The target is a bacterial helicase-related protein, possibly a single domain of it.

Target sequence: QRKTSFPLLIFLPEISKGQQFVAILEREFPDEKIGFVSSQTENRLEIVQGFRDRTITILVSTTILERGVTFPMVDVMVVQAN

Starting nanobody, numbered sequentially rather than by an antibody scheme: QVQLQESGGGLVQAGGSLRLSCAASGRTSSVKVVAWFRQTPGKEREFVAAIGARVGSTLYADSVKGRLTISRGNAKNTVSLQMNVLKPDDTAVYYCAAISLPRGRFSVYWGQGTQVTVSS

Co-folded model of the target and the binder:
Amino acid sequence: QRKTSFPLLIFLPEISKGQQFVAILEREFPDEKIGFVSSQTENRLEIVQGFRDRTITILVSTTILERGVTFPMVDVMVVQAN
Amino acid sequence: QVQLQESGGGLVQAGGSLRLSCAASGRTSSVKVVAWFRQTPGKEREFVAAIGARVGSTLYADSVKGRLTISRGNAKNTVSLQMNVLKPDDTAVYYCAAISLPRGRFSVYWGQGTQVTVSS
């Protein structure tokens, strides 16, 4: 079985499902800083920078992050909702 | 550290029911979220449902809401997906996934999948 490890990046295309998933994560990981990014997020670059410097340890994104951004030691769980 | 095994897949007629199970072994106390995904050939994995281990909050994809129920299974360290009123569009390989936090590090584990086939 495949093991992947943190920081954790989750792609979930639907904004409403992304927000609901963040709520589950916040309840299950109360001590973690969880970020959410969509195409409508005004401070997207600030949130992505927080993920790069690990002040945000789980990032849920409903959109493709900007080109040129690399996340060493990051696992990706791709979640696609129809 | 965590191994997942799905079971309960099979062939069923449209309108029928199946119950899938995801059995976890290993360091299961660190598992915080269990989710089900499904995949048809040529498509990316699609989210189906998730359940939080601590609070038990659930989330469902719109395509399955009202027909599928995720819950804790009767056996220790199991999560079940009750699938009712199945449609041909539900045909897929179903995977369970677990998000864990052993010693402050996140890990995501995947099972090997179980086939569900719904005939018209």

All structures and binding effects described here were computed, not measured.

The first mutant, K32D+R54E+S107Q, altered a residue in each of the nanobody's CDR loops. The starting design had no reliable placement on the target, so the old contacts were unknown. The combination was predicted to be damaging. It also lacked a reliable placement, leaving no structural explanation.

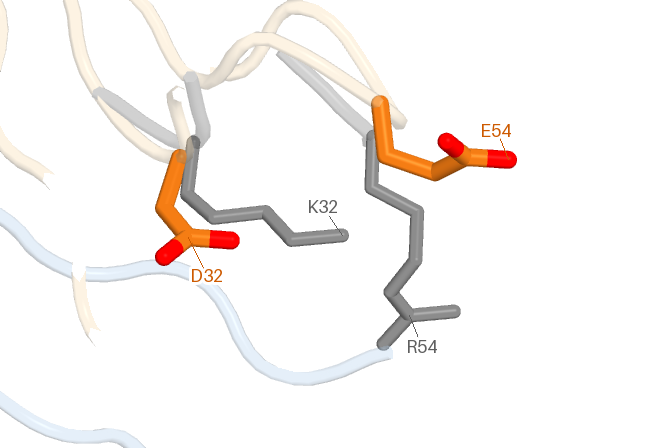
R54E and K32D, with the old binder overlaid on the new pose and no target residue near enough to draw (close-ups show old side chains gray, new ones orange and target residues blue). Each close-up shows one of several predicted models, with close polar atoms joined by dashes; the text goes by what most predictions agree on, which may be fewer bonds.

L59H+I99V+V108S changed hydrophobic residues in CDR2 and CDR3, again with no known partners. This was computed to be unfavorable. The binding mode stayed unresolved, though each change reduced hydrophobic surface.

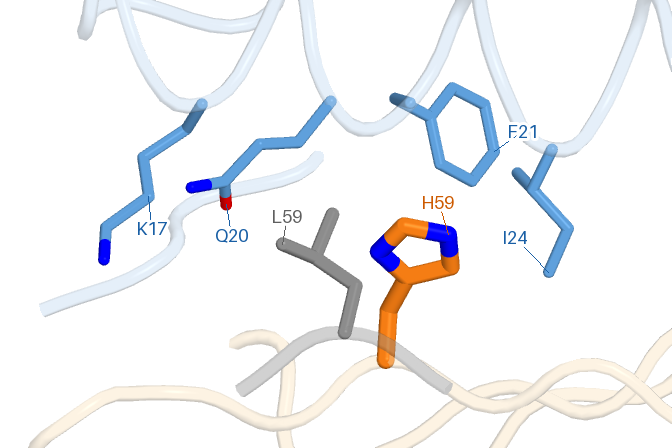
L59H beside target K17, Q20, F21 and I24.

V33I+S107T added a methyl group in both CDR1 and CDR3, at positions whose contacts were still undefined. The pair was predicted to be advantageous and became the parent. A defined complex emerged, with I33 against the target's helix residues F21, I24, L25 and E28, and T107 grazing target Q80. Better hydrophobic packing by I33 was a plausible cause, although neither change was tested alone.

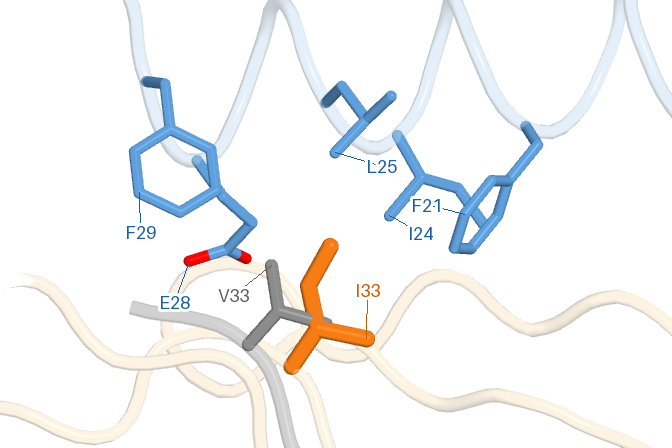
V33I with target F21, I24, L25, E28 and F29.

In K32Y+G104D+F106Y, the old K32 had rested on target F29, G104 had brushed target T4, and F106 had nestled among target L8, F29, E32, T57 and I58. The result was computed to be unfavorable. No dependable pose remained, perhaps because tyrosine brought a hydroxyl into the largely nonpolar site around F106.

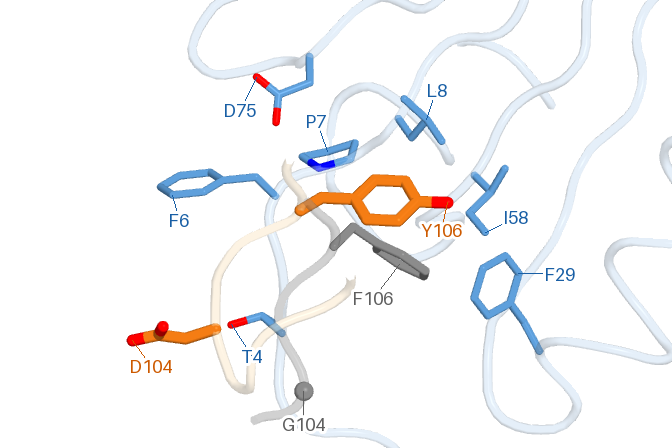
F106Y and G104D near target T4, F6, L8, F29 and I58.

K32Y+V108L replaced the lysine on target F29 and the CDR3 valine on target V78. The changes were predicted to be severely damaging. The model could no longer place the binder with confidence, and either larger side chain might have crowded the interface.

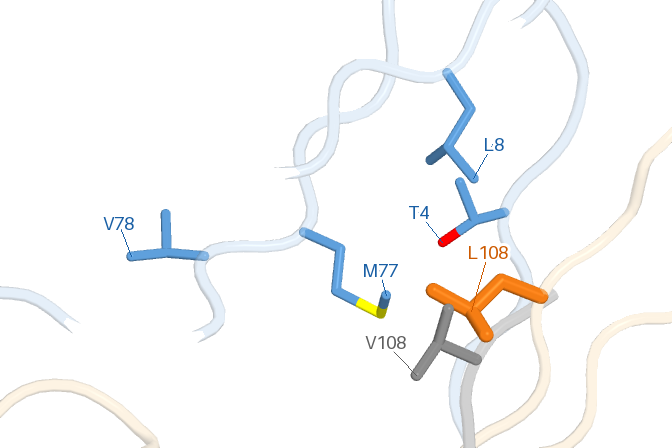
V108L near target T4, L8, M77 and V78.

Next came I33Y+I99L, affecting the isoleucine on the target's F21 to E28 stretch and another on target F29. These proved strongly unfavorable in the calculation. With the pose unresolved, the cause was uncertain, but both changes removed beta-branched side chains that may have fitted their sites closely.

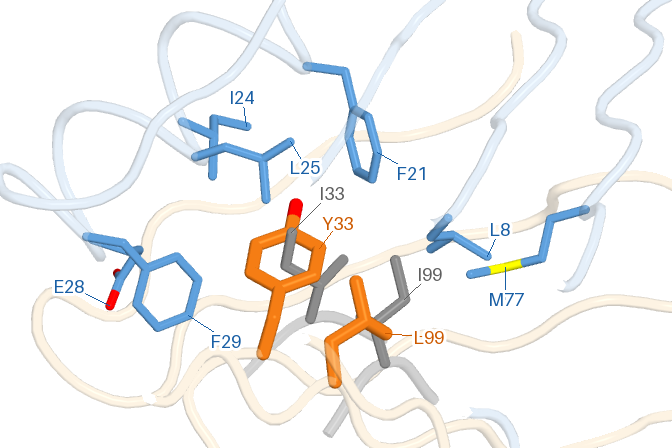
I33Y and I99L among target L8, F21, L25, F29 and M77.

I33L+F106M kept both positions hydrophobic while reshaping the residues that had lain on the target helix and between target L8, F29 and I58. The mutant was predicted to be damaging. It had no reliable pose, suggesting that shape mattered as well as hydrophobicity at one or both sites.

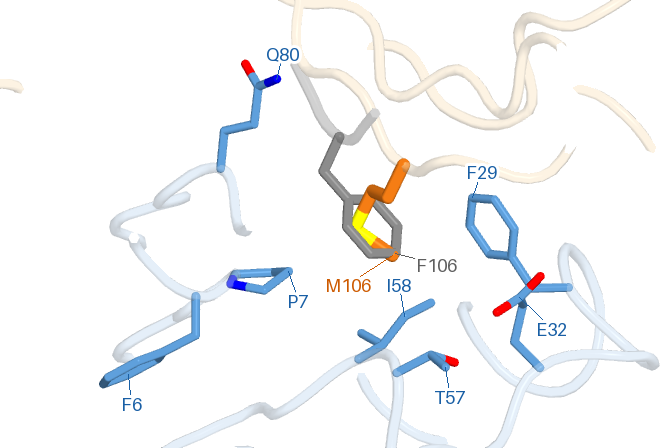
F106M near target F6, P7, F29, E32 and I58.

R54T+T58P+L59F fell entirely within CDR2. R54 had made a backbone hydrogen bond to target E28, T58 had skimmed target I24, and L59 had covered target K17, Q20 and F21. Together the changes were computed to be highly unfavorable. The binder's position became uncertain, possibly because proline, which restricts the backbone and lacks an amide hydrogen, distorted the loop.

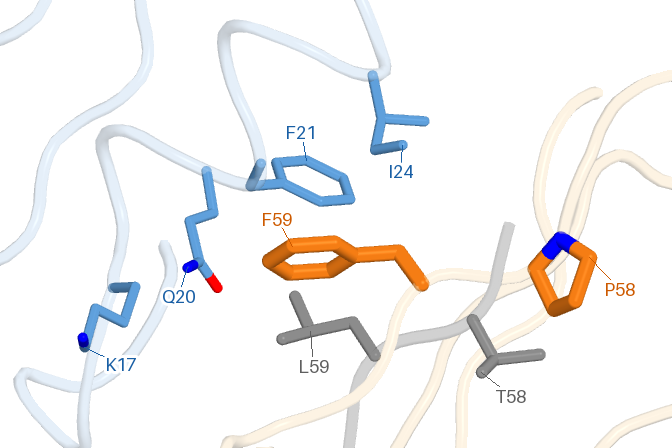
L59F and T58P beside target K17, Q20, F21 and I24.

R54S+S57D+G104R revisited the residue bonded to target E28, along with S57, lightly touching target I24 and R27, and G104, near target T4. The trio was predicted to be advantageous and was carried forward. S54 kept the backbone bond, added another hydrogen bond to E28 and packed on R27. D57 formed a salt bridge with R27, despite lying near the like-charged E28. In CDR3, R104 hydrogen-bonded to the backbone of target K3 and paired its own backbone with target F6. These polar contacts probably helped secure both loops, though their separate contributions were unknown.

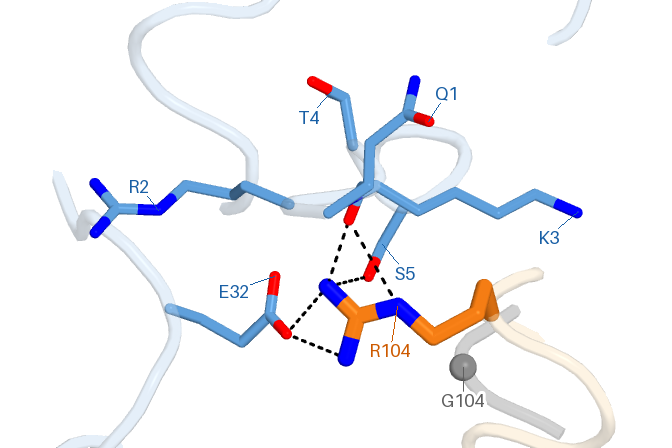
G104R alongside target Q1 to S5 and E32.

G52W+R105Y+F106N altered a glycine at the edge of target I24 and E28, an arginine on target F6, and the phenylalanine surrounded by target L8, F29 and I58. The prediction was severely damaging. No trustworthy complex formed. Tryptophan may have lacked room, and asparagine was probably a poor match for a hydrophobic site.

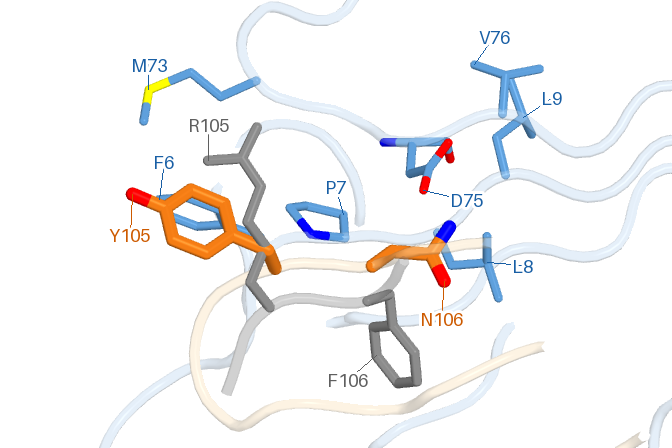
F106N and R105Y overlaid on the parent's pose, near target F6, P7, L8 and D75.

I33V+L59F+L101I changed the residues on target F21, I24, L25 and E28, on K17, Q20 and F21, and on F29 and E32, respectively. They were predicted to be tolerated, with no clear gain, and the parent stayed. V33 retained only E28 and I101 only F29, while F59 reached additionally to target I15. Gains and losses may have cancelled. Evidently, neither valine at 33 nor phenylalanine at 59 ruled out a defined complex.

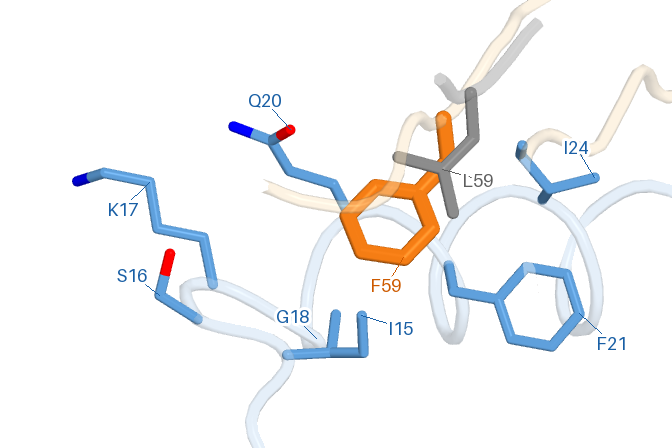
L59F with target I15, K17, Q20, F21 and I24.

With I33T+L101N, polar residues replaced the isoleucine on the target helix and the leucine on target F29 and E32. This was computed to be very unfavorable. The pose was no longer dependable. Since valine and isoleucine had just been accepted at these positions, added polarity seemed a likelier problem than size.

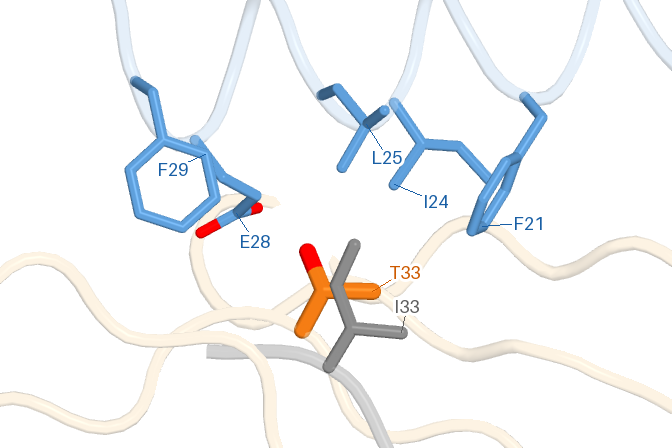
I33T beside target F21, I24, L25, E28 and F29.

K32H+F106I exchanged the lysine now lying on target E28 and F29, and the phenylalanine whose contacts ran from target S5, P7 and L8 to I58. The outcome was predicted to be neutral, leaving the parent in place. H32 hydrogen-bonded to the side chain and backbone of E28. I106 kept target L8, F29, E32 and I58 and paired its backbone with target F6. New hydrogen bonds may have offset the reduced packing.

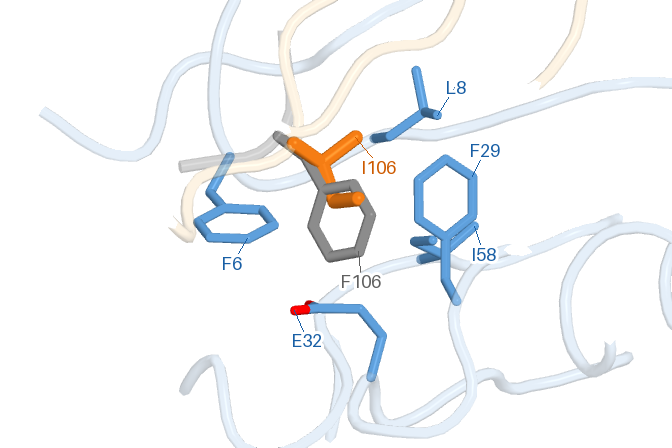
F106I, with the old binder overlaid on the new pose, near target F6, L8, F29, E32 and I58.

D57N+R104Y+R105Y neutralized the aspartate paired with target R27 and the arginines along target K3 and F6. The calculation rated this unfavorable. N57 only grazed target I24 and R27, Y104 made a backbone bond with target S5 instead, and Y105 still lay on F6. Losing the salt bridge and the K3 contacts was a likely cost.

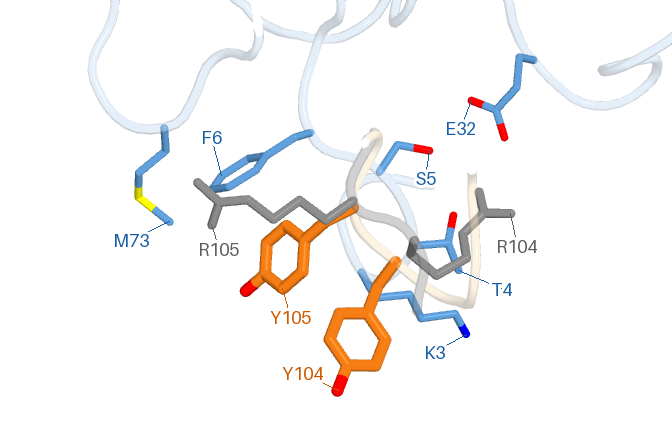
R104Y and R105Y along target K3, T4, S5 and F6.

A53L+P102Y involved a CDR2 alanine whose backbone bonded to target E28 and a CDR3 proline with no persistent target contact. The pair was predicted to be highly advantageous and became the parent. L53 kept the same bond, and Y102 likewise made no lasting contact. Elsewhere, binder V55 regained a backbone bond to E28 and I99 picked up target L8, while a few packing contacts disappeared. The contacts did not explain so large a gain, which might have reflected altered loop conformations.

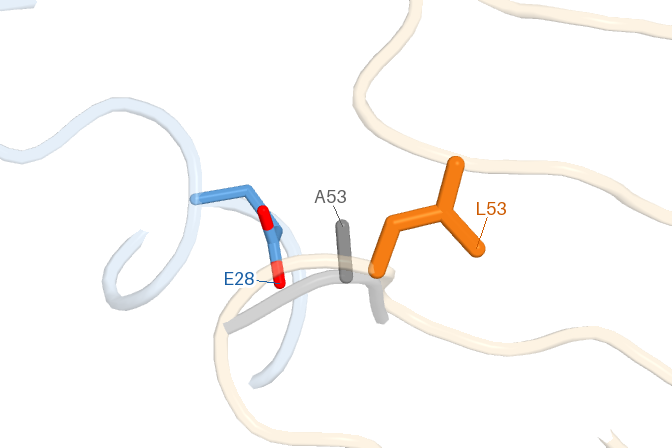
A53L next to target E28.

I99Y+V108I enlarged two CDR3 residues. I99 had packed against target L8, F21, F29 and M77, while V108 had touched target M77 and D75, with a backbone bond to the latter. The changes were computed to be unfavorable. Y99 held only F21, and I108 touched L8 and M77 but lost the bond to D75. The larger side chains probably fitted this hydrophobic patch less well.

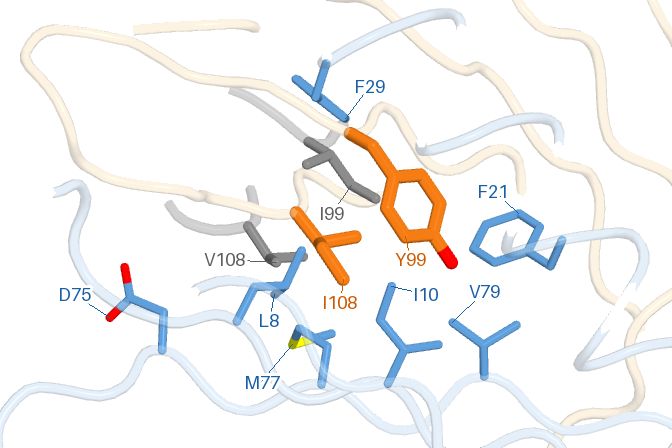
I99Y and V108I among target L8, F21, F29, D75 and M77.

The best design was therefore the A53L+P102Y mutant, which also carried V33I, R54S, S57D, G104R and S107T. Its predicted binding was far better than the starting nanobody's, with moderate confidence in the interface.

Final sequence: QVQLQESGGGLVQAGGSLRLSCAASGRTSSVKIVAWFRQTPGKEREFVAAIGLSVGDTLYADSVKGRLTISRGNAKNTVSLQMNVLKPDDTAVYYCAAISLYRRRFTVYWGQGTQVTVSS

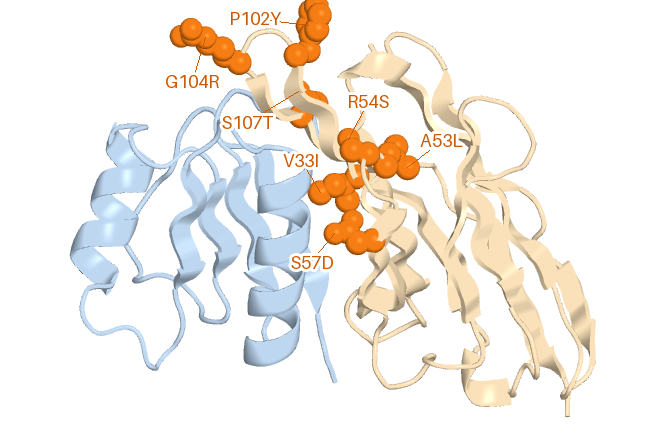
The final complex, with the target pale blue, the binder pale orange and side chains differing from the start as orange spheres.

The predictions favored a binder that covered the target's hydrophobic surface at L8, F21, I24, L25, F29, I58 and M77 with closely fitting nonpolar side chains. On the binder, that meant isoleucine at 33 and 99, phenylalanine at 106, valine at 108 and leucine at 59 and 101, supported by framework F37 on target M77 and V79. V33, F59, I101 and I106 were tolerated in particular combinations.

Around that core, the modelled interface favored binder residues 53 to 55 offering backbone hydrogen bonds to target E28, with serine at 54 adding another. Binder aspartates at 57 and 62 paired with target R27 and K17, and the favored CDR3 had arginines at 104 and 105, near the target's N-terminal loop. L53 and Y102 were worth keeping together, though their role was unexplained.

The predictions argued against polar residues at binder positions 33, 101 and 106, tyrosine at 32, 33, 99 or 105, larger residues at 108, tryptophan at 52 and proline at 58. Every mutant combined several changes, so these preferences remained inferences from combinations.